Q: Which surface of the target does the binder cover?

A: The binder, an antibody Fv, covers a mostly helical, glutamate-rich patch on a bacterial DUF4242 domain-containing protein. Binding has not been measured; all structures and effects here are computational predictions.

Q: The target sequence is: MDMQLYAIRRRNVSSGPNEMEQAGNRSSEVGEEMKDRIRWIRSYVVKEENGGLGTICIYQAADEEAIREHASRAAIPADEVNPVVDTLVMRDDPKPASEAAS

The starting Fv, numbered sequentially along each chain, is: VH: EVQLVQSGAEVKKPGESLKISCKGSGYTFADYYIGWVRQMPGKGLEWMGIIFPGSGKARYSPSFQGQVTISADKSITTAYLQWSSLKASDTAMYYCARVLLFLPNAYAYWGQGTLVTVSS VL: DIVMTQTPLSSPVTLGQPASISCRSSQSGGEEVLRERLSWLQQRPGQPPRLLIYKASNRASGVPDRFSGSGAGTDFTLKISRVEAEDVGVYYCMQASPSTATFGGGTKVEIK

Predicted starting complex, target first:
Amino acid sequence: MDMQLYAIRRRNVSSGPNEMEQAGNRSSEVGEEMKDRIRWIRSYVVKEENGGLGTICIYQAADEEAIREHASRAAIPADEVNPVVDTLVMRDDPKPASEAAS
Amino acid sequence: EVQLVQSGAEVKKPGESLKISCKGSGYTFADYYIGWVRQMPGKGLEWMGIIFPGSGKARYSPSFQGQVTISADKSITTAYLQWSSLKASDTAMYYCARVLLFLPNAYAYWGQGTLVTVSS
Amino acid sequence: DIVMTQTPLSSPVTLGQPASISCRSSQSGGEEVLRERLSWLQQRPGQPPRLLIYKASNRASGVPDRFSGSGAGTDFTLKISRVEAEDVGVYYCMQASPSTATFGGGTKVEIK
Repeated sequence: MDMQLYAIRRRNVSSGPNEMEQAGNRSSEVGEEMKDRIRWIRSYVVKEENGGLGTICIYQAADEEAIREHASRAAIPADEVNPVVDTLVMRDDPKPASEAAS
Repeated sequence: EVQLVQSGAEVKKPGESLKISCKGSGYTFADYYIGWVRQMPGKGLEWMGIIFPGSGKARYSPSFQGQVTISADKSITTAYLQWSSLKASDTAMYYCARVLLFLPNAYAYWGQGTLVTVSS
Repeated sequence: DIVMTQTPLSSPVTLGQPASISCRSSQSGGEEVLRERLSWLQQRPGQPPRLLIYKASNRASGVPDRFSGSGAGTDFTLKISRVEAEDVGVYYCMQASPSTATFGGGTKVEIK
């Protein structure tokens, strides 16, 4: 089955660092179980206005249903799920500051 | 506060069965992978496999597939490594480790090790 | 399968002098970014392994700043800026994912 690229907004995934780790592990495990239908590409962990943490995730998936099944089984939100119609890359992501300093 | 405490050393004969344990405490056991690592006497580290206690699903290195069983019991926060029939070549130190596969992505917490000696 | 090759196999070092350990992957990690999954472990004599560096360059909690990691692609380095007696042991690079992990062969650091 061909997989398409999706952008997923997950709001308020975590109120603290332990919950983000736990969510990431659940996401990874469900992803392995569903590897025929989804593939995790990239995530940006973002600070929410309320001080909590959320994500912007890029996945390959068979369809939106697979994205929502993954989110449900991993107990993580999928507030917005949008198919990606094009990708424009002007520059690579910068390296984190700690890596640059070492 | 995060601790992994392994069962004590074992002296066994070839052909015997064995189940060793790794008890996690100080964290949400079901939501973190546990990996198992072998270190033969005087040798380096070898990855044996991994389990996600929340799902109960284990995955194995090709070298250990069919040779051992990895399992977990969430109700007592314990992971297991098991042989149905030990060989002398199973003589080694065995470590469990809690694995963080997402922020940070590393084997961050290790058990103290279980020495298994298998001799005729 | 990814093979992680470490050099040197043994690094005898005068106390207070630097040490440098190399780790090379047989593959760039294919469809996954290897740097994000690369760590360094220290194993002191008679002790379990200890995480030193994760994501190639980030020090784990409680690790002295004389330890540093760098690298990208398939080539990574662990440096100890001034070796102390407590740094004696074997150092391993490692890559890990939800389905597999691979260790380098190890580098023994000892005081000469």

What does VH Y33L, in CDR-H1, do?

A: The predicted effect is strongly negative. VH Tyr33 lies against target Glu29 and hydrogen-bonds to its side chain and backbone. Leucine has neither ring nor hydroxyl, and the mutant cannot be placed reliably on the target.

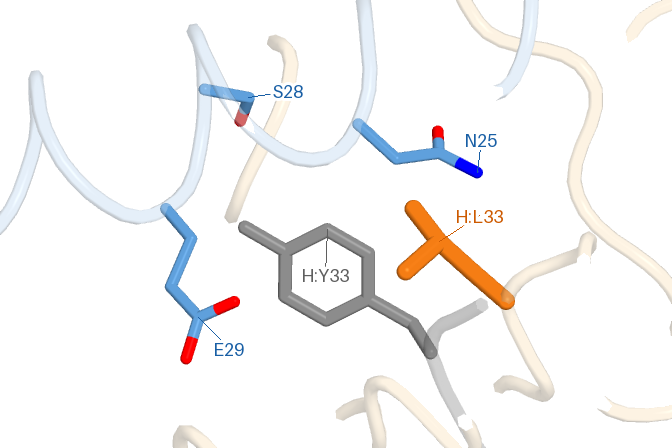
VH Y33L is shown with the old side chain gray, the new one orange, and target Asn25, Ser28 and Glu29 blue. Each close-up shows one of several predicted models, with close polar atoms joined by dashes; some don't hold up in repeat predictions, and the text doesn't count them.

Q: And VH Y33K?

A: Predicted affinity is far lower, with no dependable binding mode. Lysine could in principle pair with target Glu29, but a flexible positive chain apparently cannot replace the flat ring.

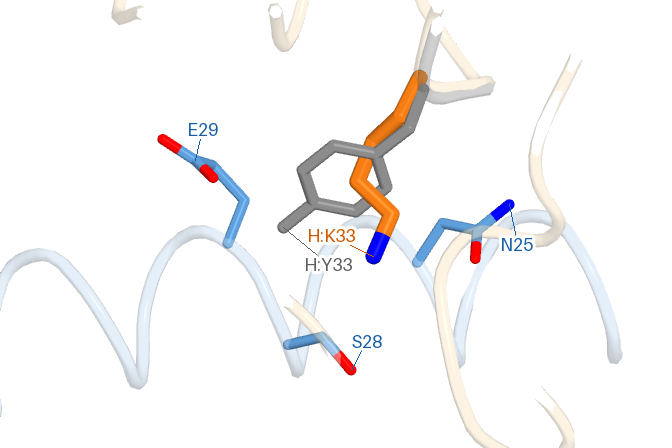
VH Y33K is overlaid on the baseline pose beside target Asn25, Ser28 and Glu29.

Q: What about VH D31N+Y33D?

A: It is predicted to be very damaging, and the pose becomes uncertain. VH Asp31 loses the charge that pairs with target Arg26, while an acid replaces the ring beside target Glu29. Either could hurt.

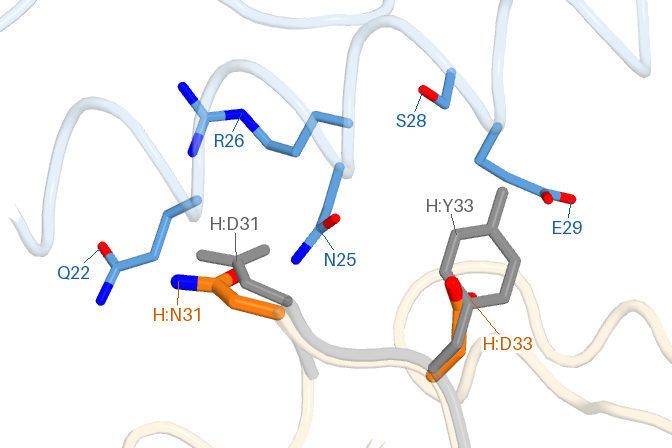
VH D31N+Y33D is overlaid on the baseline pose near target Gln22, Arg26 and Glu29.

Q: How does VH T28S+R59I fare?

A: The modelled interface deteriorates sharply. VH Thr28 only grazes target Gln22, whereas Arg59 in CDR-H2 forms a salt bridge with target Glu29 and rests against Glu32. Losing arginine is the likelier cause, though the pair does not isolate it.

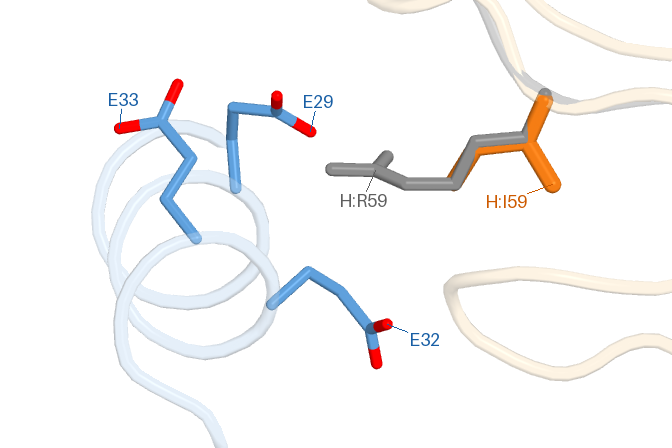
VH R59I is overlaid on the baseline pose beside target Glu29, Glu32 and Glu33.

Q: What happens with VH R59K?

A: It is predicted to impair binding severely, leaving the pose unresolved. Positive charge alone seems insufficient; arginine's reach and broad guanidinium group may fit target Glu29 and Glu32 better.

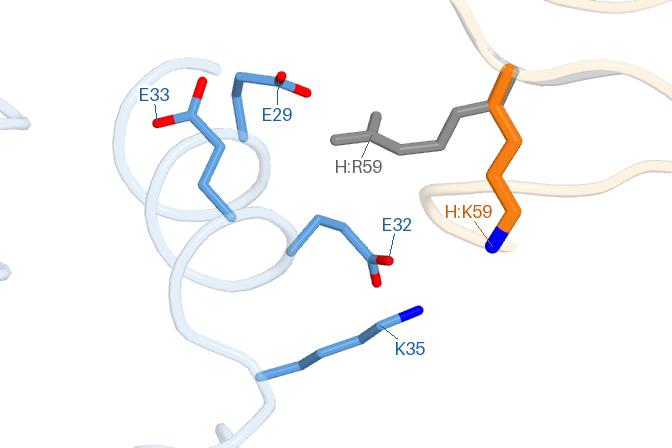
VH R59K is overlaid on the baseline pose near target Glu29, Glu32 and Lys35.

Q: And VH K57A+L103W?

A: Predicted affinity is much lower. Alanine removes the salt bridge from VH Lys57, in CDR-H2, to target Glu33. Tryptophan adds bulk in CDR-H3, where Leu103 just brushes target Glu21. No reliable structure emerges, and the effects cannot be separated.

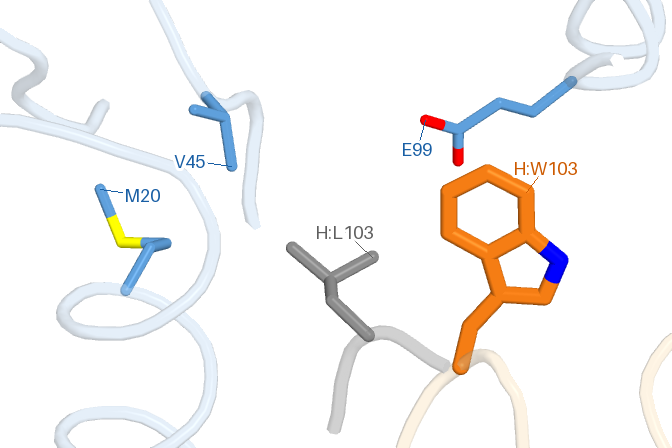
VH L103W is shown with target Met20, Val45 and Glu99.

Q: What does VH K57Y do?

A: Its predicted effect is strongly negative. The lysine both leans on target Glu33 and pairs with its charge. Neutral tyrosine cannot make that salt bridge, which may be why the Fv finds no clear position.

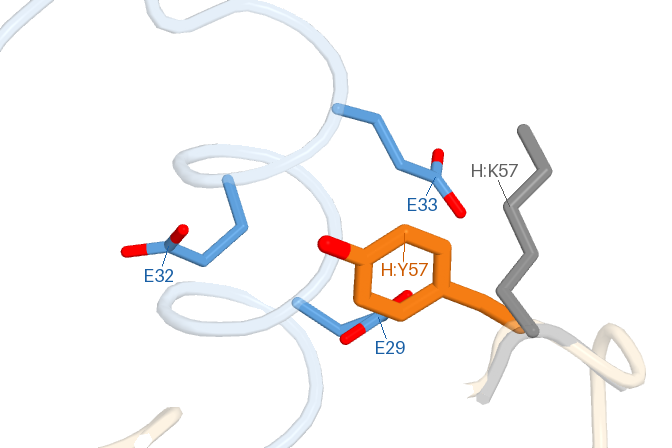
VH K57Y is overlaid on the baseline pose beside target Glu29, Glu32 and Glu33.

Q: What about VL E31D, in CDR-L1?

A: It is predicted to be tolerated, with about the same result, so the baseline stays. The shorter aspartate gives up packing against target Arg39 but retains the salt bridge, suggesting that this packing matters little.

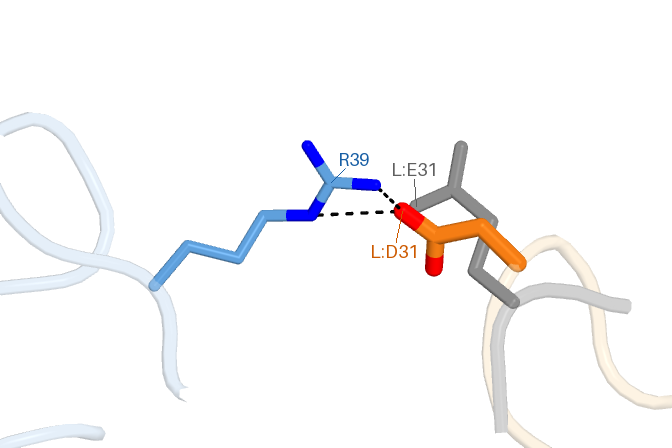
VL E31D is shown with target Arg39.

Q: And VH F52H, in CDR-H2?

A: The modelled interface deteriorates greatly. VH Phe52 lies across target Asn25, Arg26 and Glu29. Histidine, smaller and more polar, probably covers this stretch of helix less well, though its own contacts are uncertain.

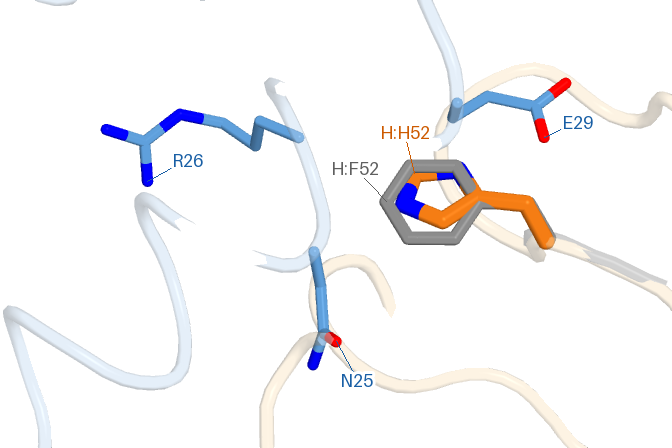
VH F52H is overlaid on the baseline pose beside target Asn25, Arg26 and Glu29.

Q: How does VH K57I+L101F fare?

A: It is predicted to be highly damaging. The salt bridge to target Glu33 is again removed, and a larger residue at VH 101 might disturb its backbone hydrogen bond to target Asn25. Neither mutation can be blamed alone.

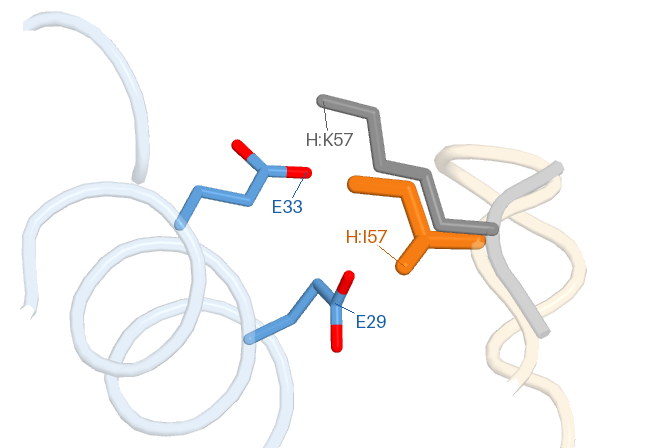
VH K57I is overlaid on the baseline pose beside target Glu29 and Glu33.

Q: What about VH S55H + VL E31K?

A: Predicted affinity is far lower, and no trustworthy complex forms in the model. VH Ser55 hydrogen-bonds to target Glu29, where histidine may be too bulky. The VL mutation swaps the acidic partner of target Arg39 for a potentially repulsive lysine.

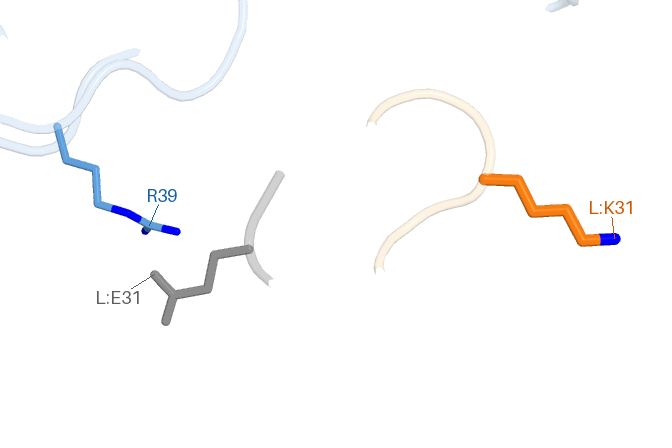
VL E31K is overlaid on the baseline pose beside target Arg39.

Q: And VH Y33F?

A: It is predicted to improve binding and becomes the baseline. Phenylalanine gives up the hydrogen bonds to target Glu29 but sits against Asn25, Ser28 and Glu29. Taken with the leucine and lysine mutants, this suggests that the ring matters more than the hydroxyl. A close approach of like charges, VL Arg35 and target Lys95, also disappears.

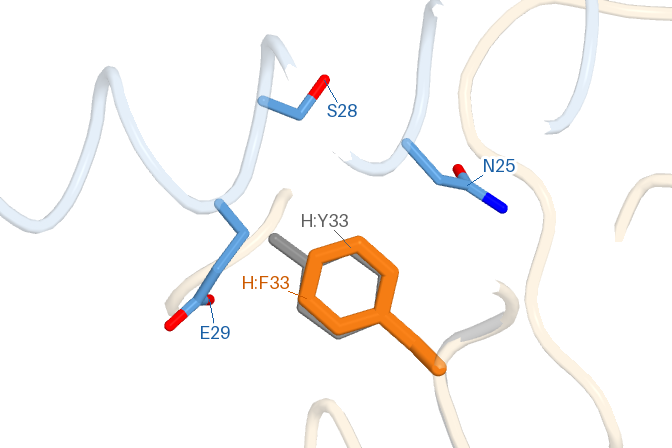
VH Y33F is shown with target Asn25, Ser28 and Glu29.

Q: What does VL E36R do on that baseline?

A: The predicted effect is strongly negative. VL Glu36, in CDR-L1, has no consistent target contact in this baseline, so the contacts do not explain the result.

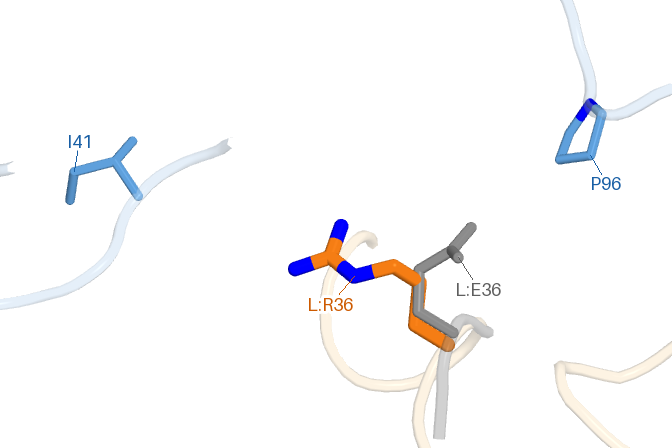
VL E36R is overlaid on the baseline pose near target Ile41 and Pro96.

Q: What about VH K57Y+F102Y?

A: It is predicted to impair binding badly. VH Phe102 rests on target Trp40, where an added hydroxyl may be unwelcome. However, K57Y removes the salt bridge to target Glu33 and is damaging alone in the starting design, so F102Y cannot be judged.

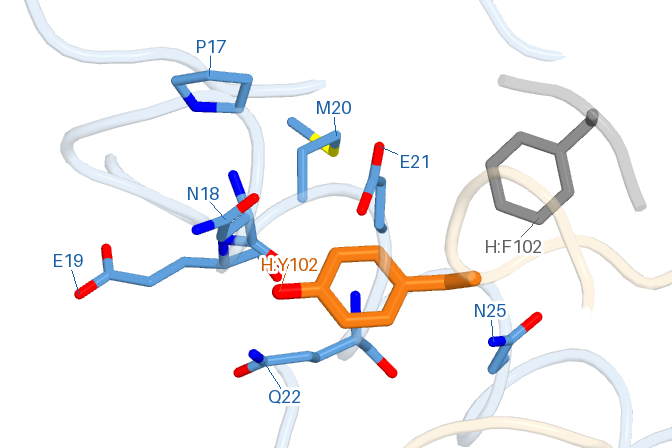
VH F102Y is overlaid on the baseline pose near target Pro17, Met20 and Glu21.

Q: And VH R59K+L100N?

A: The modelled interface deteriorates severely. VH Leu100, in CDR-H3, lies against target Glu21, but asparagine's contacts are unresolved. R59K again removes the arginine beside target Glu29 and Glu32, and could explain the loss by itself.

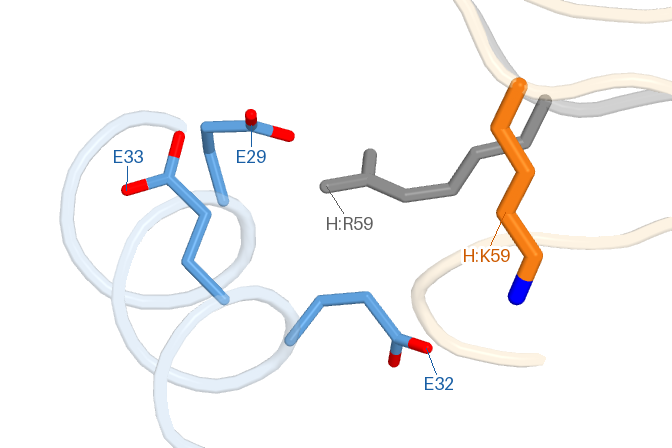
VH R59K is overlaid on the baseline pose beside target Glu29, Glu32 and Glu33.

Q: How does VH F33W+L100S fare?

A: Predicted affinity is higher, and both mutations join the baseline. Tryptophan keeps the ring contacts with target Asn25, Ser28 and Glu29 and adds a hydrogen bond to Glu29. Serine still touches target Glu21 and, unlike leucine, hydrogen-bonds to it and to Asn25. The VH Leu101 backbone also gains a bond to target Asn25, while VH Ser55 stops packing against Glu29. Both new side chains plausibly suit this polar helix, but their contributions are not separated.

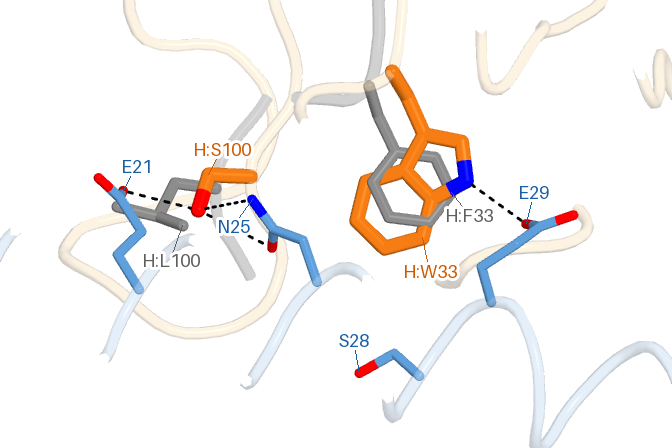
VH F33W+L100S is shown with target Glu21, Asn25, Ser28 and Glu29.

Q: What about VH P104G, in CDR-H3?

A: It is predicted to be advantageous and is kept. Proline only skims target Glu21, and glycine makes no lasting contact, so the benefit is probably indirect: a more flexible loop may let the Fv settle differently. VH Trp33 moves its hydrogen bond from target Glu29 to Ser28, where it no longer packs. VH Arg59 shifts its salt bridge from target Glu29 to Glu32, and VH Ser55 rests against Glu29 again.

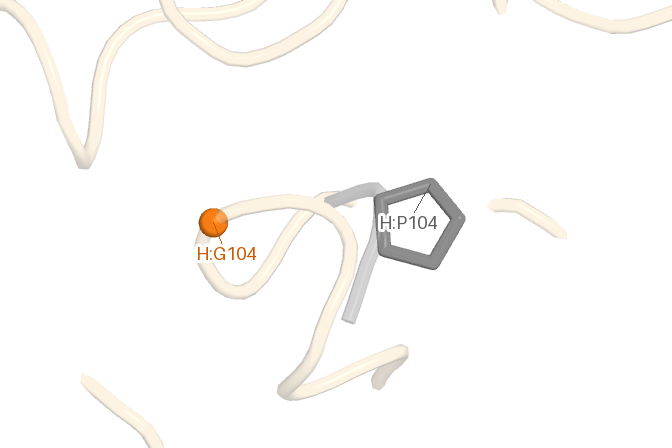
VH P104G is shown with the previous binder overlaid on the new pose.

Q: Which design is best overall?

A: The one carrying VH Y33W+L100S+P104G, with much higher predicted affinity than the start and a confidently modelled interface.

Its sequence is: VH: EVQLVQSGAEVKKPGESLKISCKGSGYTFADYWIGWVRQMPGKGLEWMGIIFPGSGKARYSPSFQGQVTISADKSITTAYLQWSSLKASDTAMYYCARVSLFLGNAYAYWGQGTLVTVSS VL: DIVMTQTPLSSPVTLGQPASISCRSSQSGGEEVLRERLSWLQQRPGQPPRLLIYKASNRASGVPDRFSGSGAGTDFTLKISRVEAEDVGVYYCMQASPSTATFGGGTKVEIK

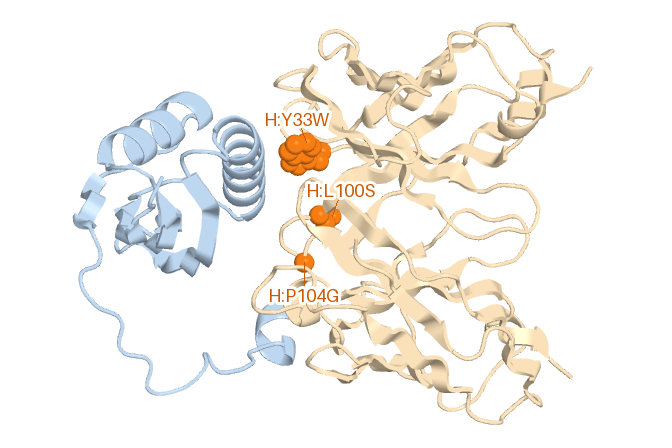
The final complex shows the target in pale blue, the binder in pale orange, and side chains differing from the start as orange spheres.

Q: What does this target want from a binder?

A: The predictions favor aromatic rings at VH 33 and 52, against the target helix around Asn25 and Glu29, with tryptophan and phenylalanine respectively in the best design. Polar partners surround them: VH Asp31 for target Arg26, VH Tyr32 for Glu21, VH Ser55 for Glu29 and VH Arg59 for Glu32. In CDR-H3, they favor Gly104 and, alongside Trp33, Ser100, with the backbones of VH Leu101 and Phe102 bonding to target Glu21.

They argue against non-aromatic residues at VH 33, histidine at VH 52, even lysine at VH 59, and arginine at VL 36. VH Lys57 is safest kept, since every mutant replacing it fares poorly, although its salt bridge is not among the final contacts. At VL 31, either acid is predicted to serve.